# Reshaping a minibinder for tubulin-specific chaperone A

The target, tubulin-specific chaperone A from Pentapetalae: MATVRNLKIKTSTCKRIVKELHSYEIEVEREAAKTADMKAKGADPYDLKQQENVLAESRMMVPDCHKRLESALSDLKGTLVELEESGEKEGSEIDEARSIIAEVEELFQSSDV

The starting 85-residue minibinder: SKEREIIILIREILRLIELDYEGSEELQELVEEIRELLRSGASYQIIYRELAELVARVGDVPGDDAFEEVKEQFEELRDVLRRMQ

The two are predicted to dock like this:
């Protein structure tokens, strides 16, 4: 049975994963720029290989984070629907859930660019 | 692969603690120590032991609901490592 408490928890999970996704994307951008700079300056081949490994590991985290966000979003949406069907259609927890759902869906649409 | 899954889980646990417990210098130092173990090629059993101690200290922080997600990811890591036996 869906509860407002469960909705609040699932909302928080989505918000946390969004924060993590932003942090991984920033890391990927930083490490990619560092790798490009090393190539342009003719960095030592051993050092460049190590940096390329760092970049590859950073990139691994983004698809995993997206997958976890999709699962958390689906779970949150299911909980919201159950509450709405039971007559729970208003409240700050409901508003926050709708807000994060809209944010995550917009985020997934913009990632296609 | 199981090795890729292990790396992702370890990195995720460390990032969760880094982002949600920024006010604890002790926890941030432990996060960085475990990152150094990863960089230096320590075995996953050594990293798991250090991570278990870190997660226990996170659990001692009062009233933080981020601990549930840290705990869930750590339990998944434990399960993955057990399947490697």
């Amino acid at each position: 049975m869906a509860t407002v408490r469960n909705l609040k928890i699932k909302t928080s999970t989505c918000k946390r994963i969004v924060k993590e996704l932003h942090s991984y994307e920033i890391e990927v951008e930083r490490e990619a720029a560092k790798t490009a700079d090393m190539k342009a300056k003719g960095a030592d081949p051993y050092d460049l290989k190590q940096q390329e490994n760092v970049l590859a590991e950073s990139r691994m985290m983004v698809p995993d984070c997206h997958k976890r966000l999709e699962s958390a979003l689906s779970d949150l949406k299911g909980t919201l629907v159950e509450l709405e069907e039971s007559g729970e259609k208003e409240g700050s927890e409901i508003d926050e859930a709708r807000s994060i759902i809209a944010e995550v869906e917009e985020l997934f649409q913009s990632s296609d660019v | 692969s199981k090795e890729r899954e292990i790396i992702i889980l370890i990195r995720e646990i460390l990032r969760l603690i880094e982002l949600d417990y920024e006010g604890s210098e002790e926890l941030q130092e432990l996060v960085e120590e475990i990152r150094e173990l990863l960089r230096s090629g320590a075995s996953y059993q050594i990293i798991y032991r250090e991570l278990a101690e870190l997660v226990a200290r996170v659990g001692d922080v009062p009233g933080d609901d981020a601990f549930e997600e840290v705990k869930e990811q750590f339990e998944e890591l434990r399960d993955v490592l057990r399947r490697m036996q």

The site is a helical surface. One stretch of the target presents R16, K19, E20, S23, Y24 and E27. Another offers two greasy methionines, M60 and M61, among the charged E57, D64 and R68. The binder meets them mainly with its first helix.

All structures and binding outcomes here are computed, not measured. Each variant makes replacements in the template, the best binder so far, and is compared with it.

## R to H at position 11, L to F at position 19

Up, down or flat: where does this pair send binding?

Prediction: Sharply down.

The template's R11 forms a salt bridge with target E57 and lies against M61, while its L19 nestles against target K19 and E20. Histidine is shorter and mostly neutral, and phenylalanine is bulkier. Either could be responsible, and the variant yields no reliable complex to inspect.

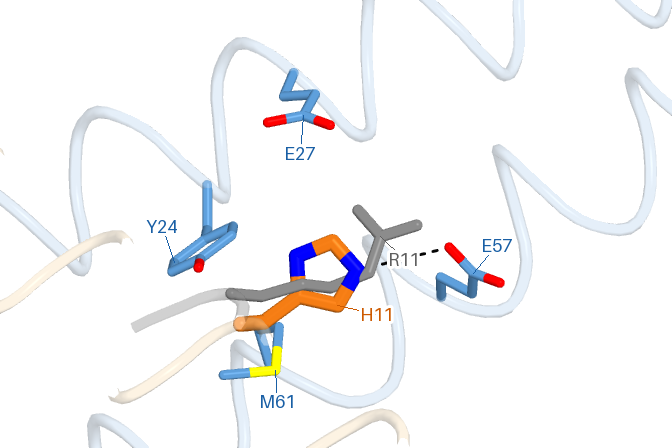
R to H at position 11 near target E57 and M61, with the old side chain gray, the new one orange and target residues blue. Dashes in these pictures mark polar contacts in a single prediction; the text counts only contacts that most of the models share.

## R to L at position 15, A to E at position 66

Before this pair goes on an order sheet, does it hurt binding?

Prediction: Yes, badly.

Binder R15 hydrogen-bonds to target S23, rests on Y24 and pairs with E27. Leucine can make neither polar link. Glutamate might suit target R16, which binder A66 touches, but with no trustworthy pose the two effects cannot be separated.

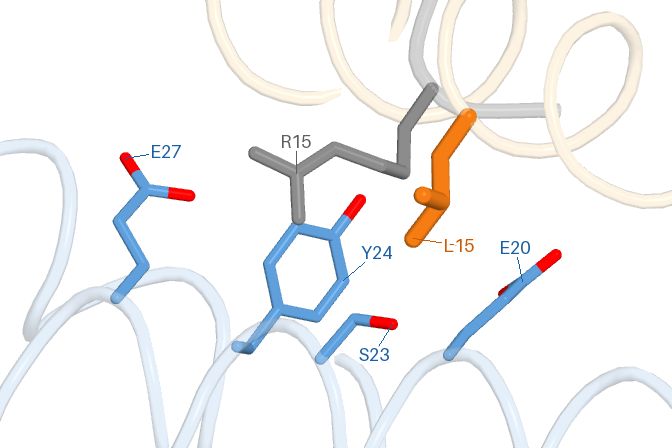
R to L at position 15, with target S23, Y24 and E27.

## I to Y at position 8

Does this replacement make a weaker binder?

Prediction: Yes, much weaker.

Binder I8 sits against target M60, M61 and D64. The variant fails to dock convincingly, suggesting that a large ring does not fit there.

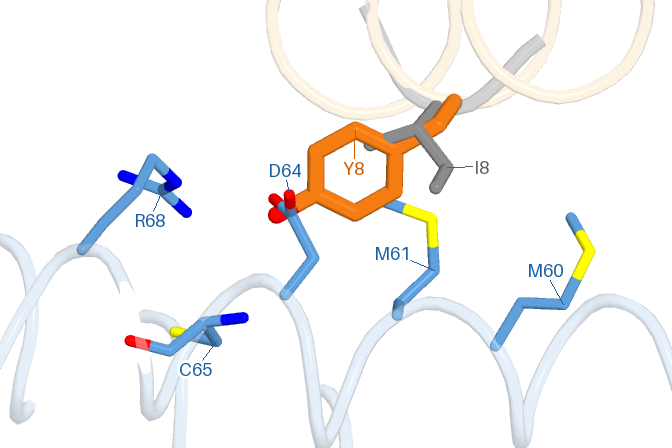
I to Y at position 8, overlaid on the template's pose beside target M60, M61 and D64.

## R to Y at position 11, L to R at position 16

Does this pair strengthen the hold on the target?

Prediction: No, it weakens it.

Binder Y11 keeps contact with target E57 and M61, trading a salt bridge for a hydrogen bond. At binder position 16, arginine pairs with target E20, which leucine simply touched, but also approaches the positive R68. Binder E12 loses its hydrogen bond to target Y24. Repulsion may contribute, though neither replacement is isolated.

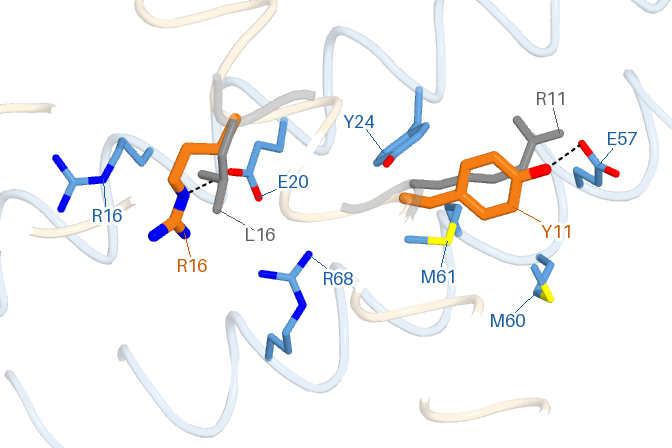
R to Y at position 11 and L to R at position 16, with target E20, E57, M61 and R68.

## L to T at position 16

Is binding up, down or flat after this replacement?

Prediction: Up.

Where leucine only leaned on target E20, threonine hydrogen-bonds to it. A small, neutral, polar side chain plausibly suits this charged neighborhood. This variant becomes the template.

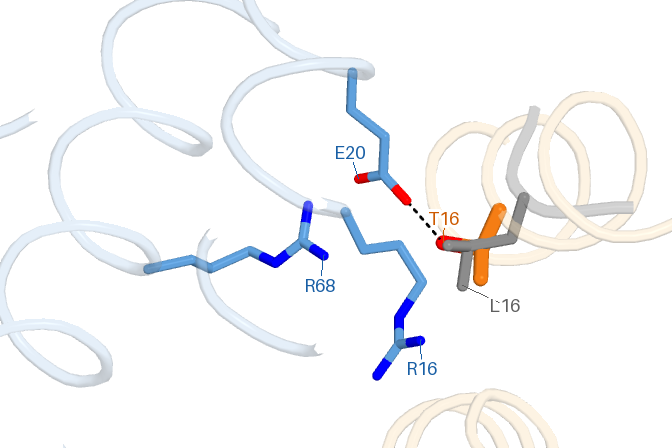
L to T at position 16, with target R16, E20 and R68.

## L to K at position 19

Would ordering this replacement cost any binding?

Prediction: Yes, a great deal.

Binder L19 lies along target K19 and E20, with a backbone hydrogen bond to K19. No dependable pose emerges with lysine, which may lose leucine's snug fit and repel the target's own lysine.

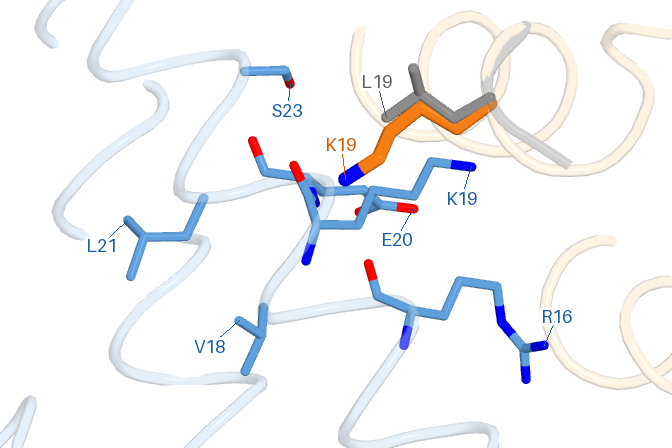
L to K at position 19, overlaid on the template's pose beside target K19 and E20.

## I to L at position 8

Is the binder weaker with leucine here?

Prediction: Yes, far weaker.

Leucine matches isoleucine in size and greasiness but branches farther from the backbone. The modelled complex becomes unreliable, so the surface formed by target M60, M61 and D64 seems to demand a particular shape.

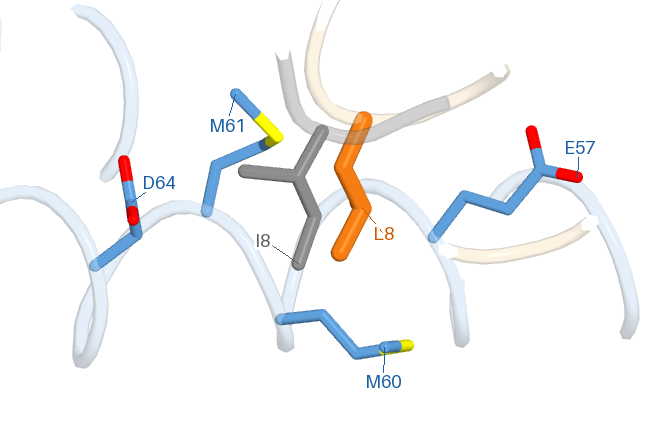
I to L at position 8, with target M60, M61 and D64.

## E to R at position 12

Does reversing this charge tighten the grip?

Prediction: Yes, it strengthens binding.

Binder E12 pairs with target R68 but sits near two acids, E20 and D64. Arginine bridges to D64 and still touches R68, despite their shared charge. Binder I7 also settles against target E57 and M60. Satisfying the acids apparently matters more than pairing with R68, and R12 joins the template.

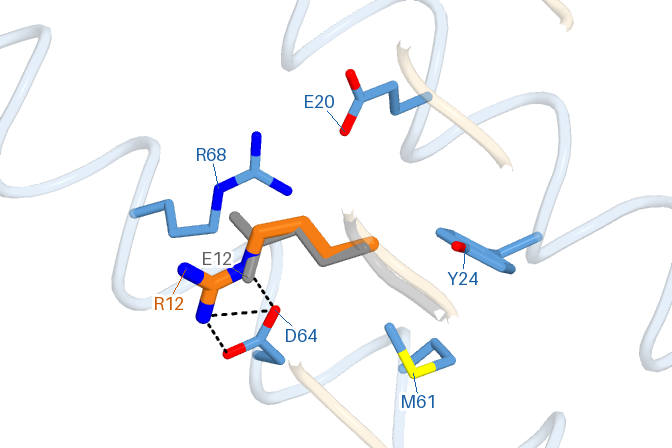
E to R at position 12, with target E20, D64 and R68.

## R to K at position 12, L to D at position 19

Up, down or flat with these two?

Prediction: Far down.

Lysine keeps the charge of binder R12 but may reach target D64 less well. Aspartate removes the greasy surface of binder L19 and puts an acid near target E20. No credible pose is available to tell these explanations apart.

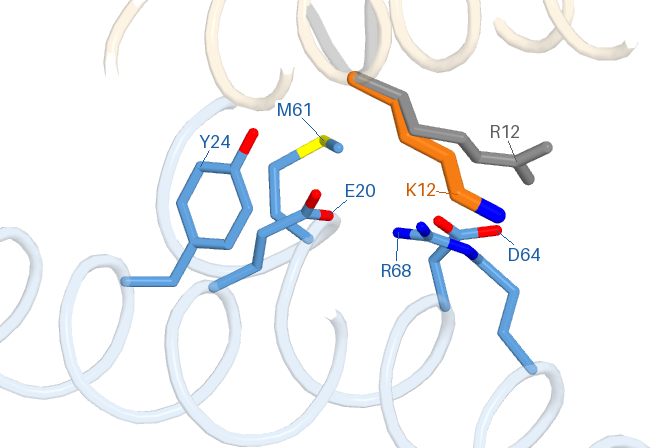
R to K at position 12, overlaid on the template's pose near target D64 and R68.

## D to N at position 65, Q to Y at position 73

Before this variant is ordered, does it harm binding?

Prediction: No, it helps.

Binder N65 gives up aspartate's salt bridge and only grazes target R16. Binder Y73 hydrogen-bonds to target R68, which glutamine hardly reached. Binder E69 gains a hydrogen bond to target T13, while binder T16 loses its bond to E20. The credit is unassigned, and both replacements enter the template.

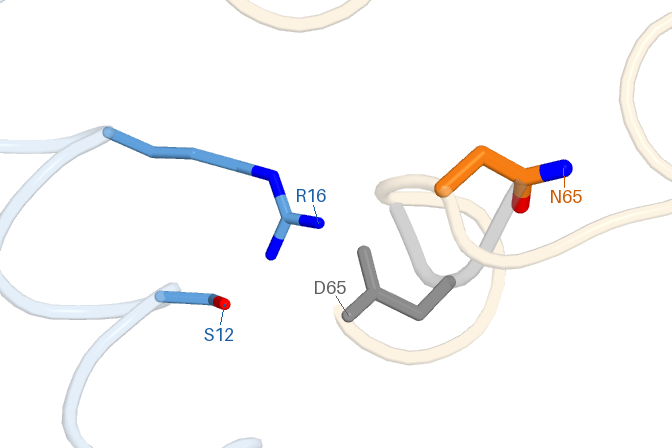
D to N at position 65, with target S12 and R16.

## R to I at position 4

Does this replacement weaken the binder?

Prediction: No, binding is about the same.

Binder R4 rests on target M60, whereas isoleucine just brushes it. That contact appears to contribute little. The template keeps R4.

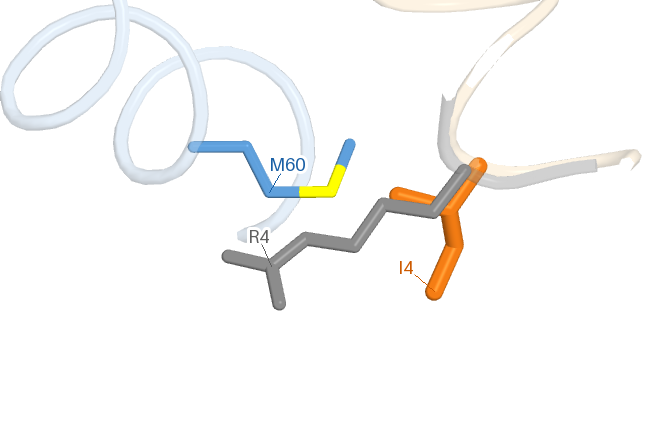
R to I at position 4, with target M60.

## D to Y at position 20

Does tyrosine here strengthen the hold?

Prediction: No, binding gets weaker.

Binder D20 forms a salt bridge with target R16. Tyrosine lies against target R16 and K19 without that charge pairing, and binder L19 loses its backbone hydrogen bond to K19. The added bulk seems a poor trade, so D20 stays.

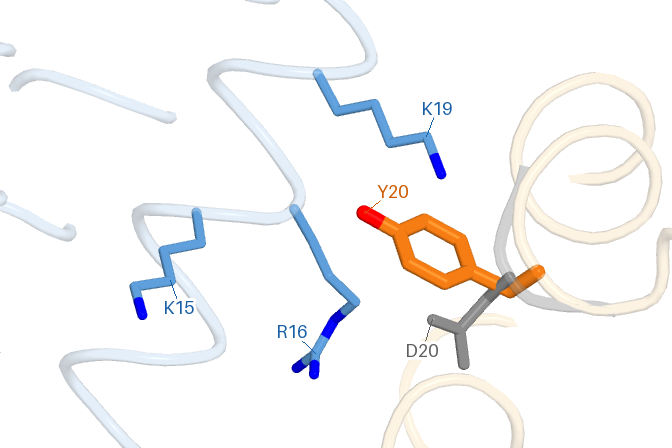
D to Y at position 20, with target R16 and K19.

## R to Y at position 11, R to K at position 12

Which way does binding go: up, down or flat?

Prediction: Steeply down.

In this template, binder R11 bridges to target E27 and E57 and hydrogen-bonds to S58, while binder R12 pairs with D64. Replacing both leaves no convincing complex. K12 has now appeared in two such variants, which makes it suspect, though it is never tested alone.

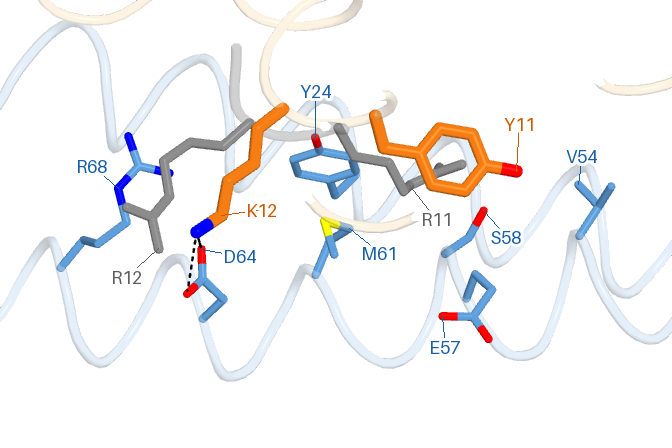
R to Y at position 11 and R to K at position 12, with target E57, S58, D64 and R68.

## R to Y at position 11, L to H at position 38

Would this pair hurt binding if it went on the order sheet?

Prediction: No, it improves it.

Binder Y11 forfeits arginine's salt bridges but fits against target Y24, E57 and M61 and hydrogen-bonds to E57. On the binder's second helix, L38 had no lasting target contact, whereas H38 also hydrogen-bonds to E57. Tyrosine's differing fortunes suggest that its accompanying replacement matters. This pair is carried forward.

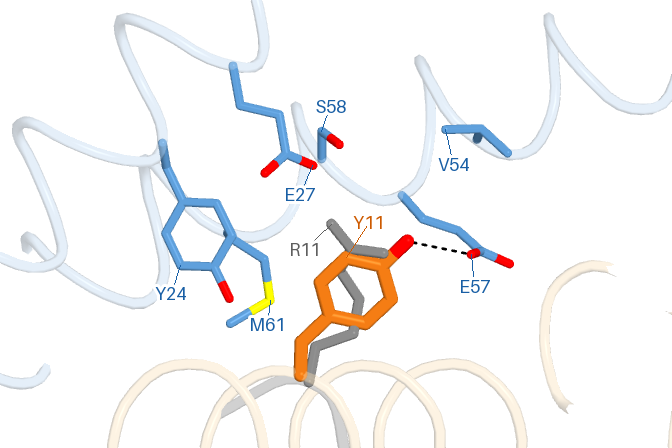
R to Y at position 11, with target Y24, E57 and M61.

## R to I at position 15, Y to E at position 73

Do these replacements make a weaker binder?

Prediction: Yes, considerably weaker.

Binder I15 still touches target E20 and Y24 but loses arginine's links to S23 and E27. Binder E73 swaps tyrosine's hydrogen bond and packing for a salt bridge with target R68. Target K19 loses its bonds to binder L19 and E22. Both variants lacking R15 fare badly, hinting that it matters, but each carries a second replacement.

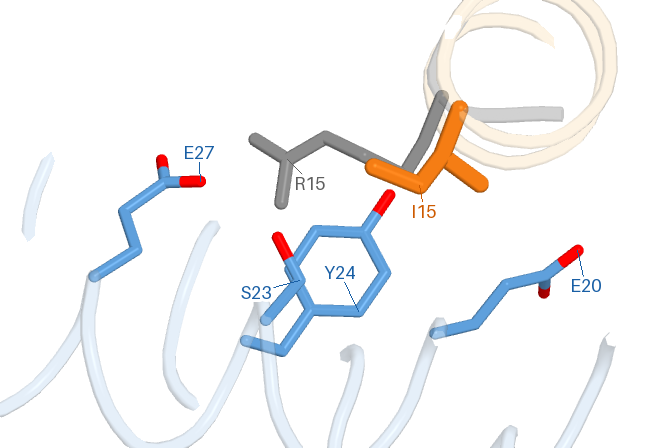
R to I at position 15, with target S23, Y24 and E27.

## I to A at position 7

Does alanine here firm up the hold?

Prediction: No, it loosens it.

Binder I7 spans target E57 and M60, but alanine reaches only E57. Binder Y11 and R15 also lose hydrogen bonds to target E57 and S23, respectively. Isoleucine's bulk may help seat the whole helix, and the template keeps it.

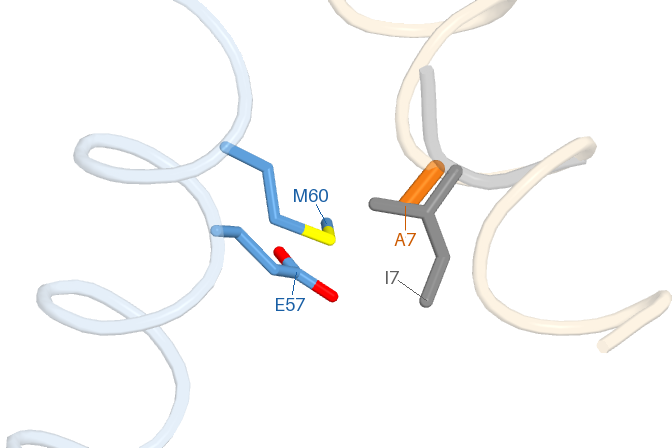
I to A at position 7, with target E57 and M60.

## What this target wants

The best design overall: SKEREIIILIYRILRTIELDYEGSEELQELVEEIRELHRSGASYQIIYRELAELVARVGDVPGDNAFEEVKEYFEELRDVLRRMQ

It carries Y11, R12, T16, H38, N65 and Y73. Its modelled interface is confident, and it is predicted to bind far better than the starting design.

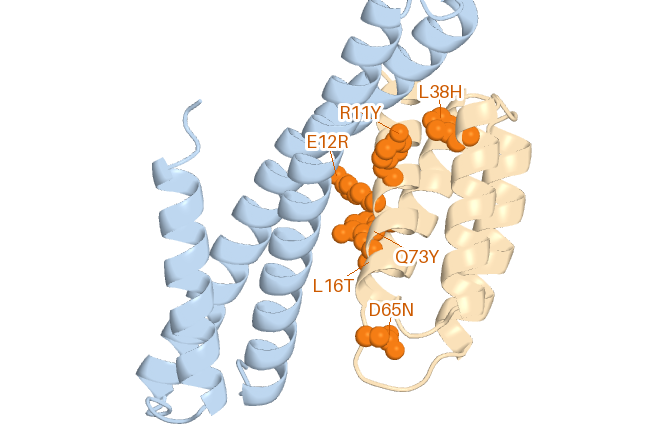
The final complex, with the target pale blue, the binder pale orange and side chains that differ from the start as orange spheres.

The predictions favor a first helix with isoleucines at 7 and 8 against target M60 and M61, and leucine at 19 along target K19 and E20. Around these, they favor arginine at binder position 12 for target D64, arginine at 15 for S23 and E27, a small polar threonine at 16, and aspartate at 20 beside target R16.

Binder Y11 and H38 are favored as a pair, both engaging target E57. So are N65 and Y73, with the tyrosine meeting target R68. Binder position 4 appears more forgiving.

The replacements to avoid in the binder are leucine or tyrosine at 8, lysine at 19, alanine at 7 and tyrosine at 20. Lysine at 12 and greasy residues at 15 also look risky, although that evidence comes only from paired changes.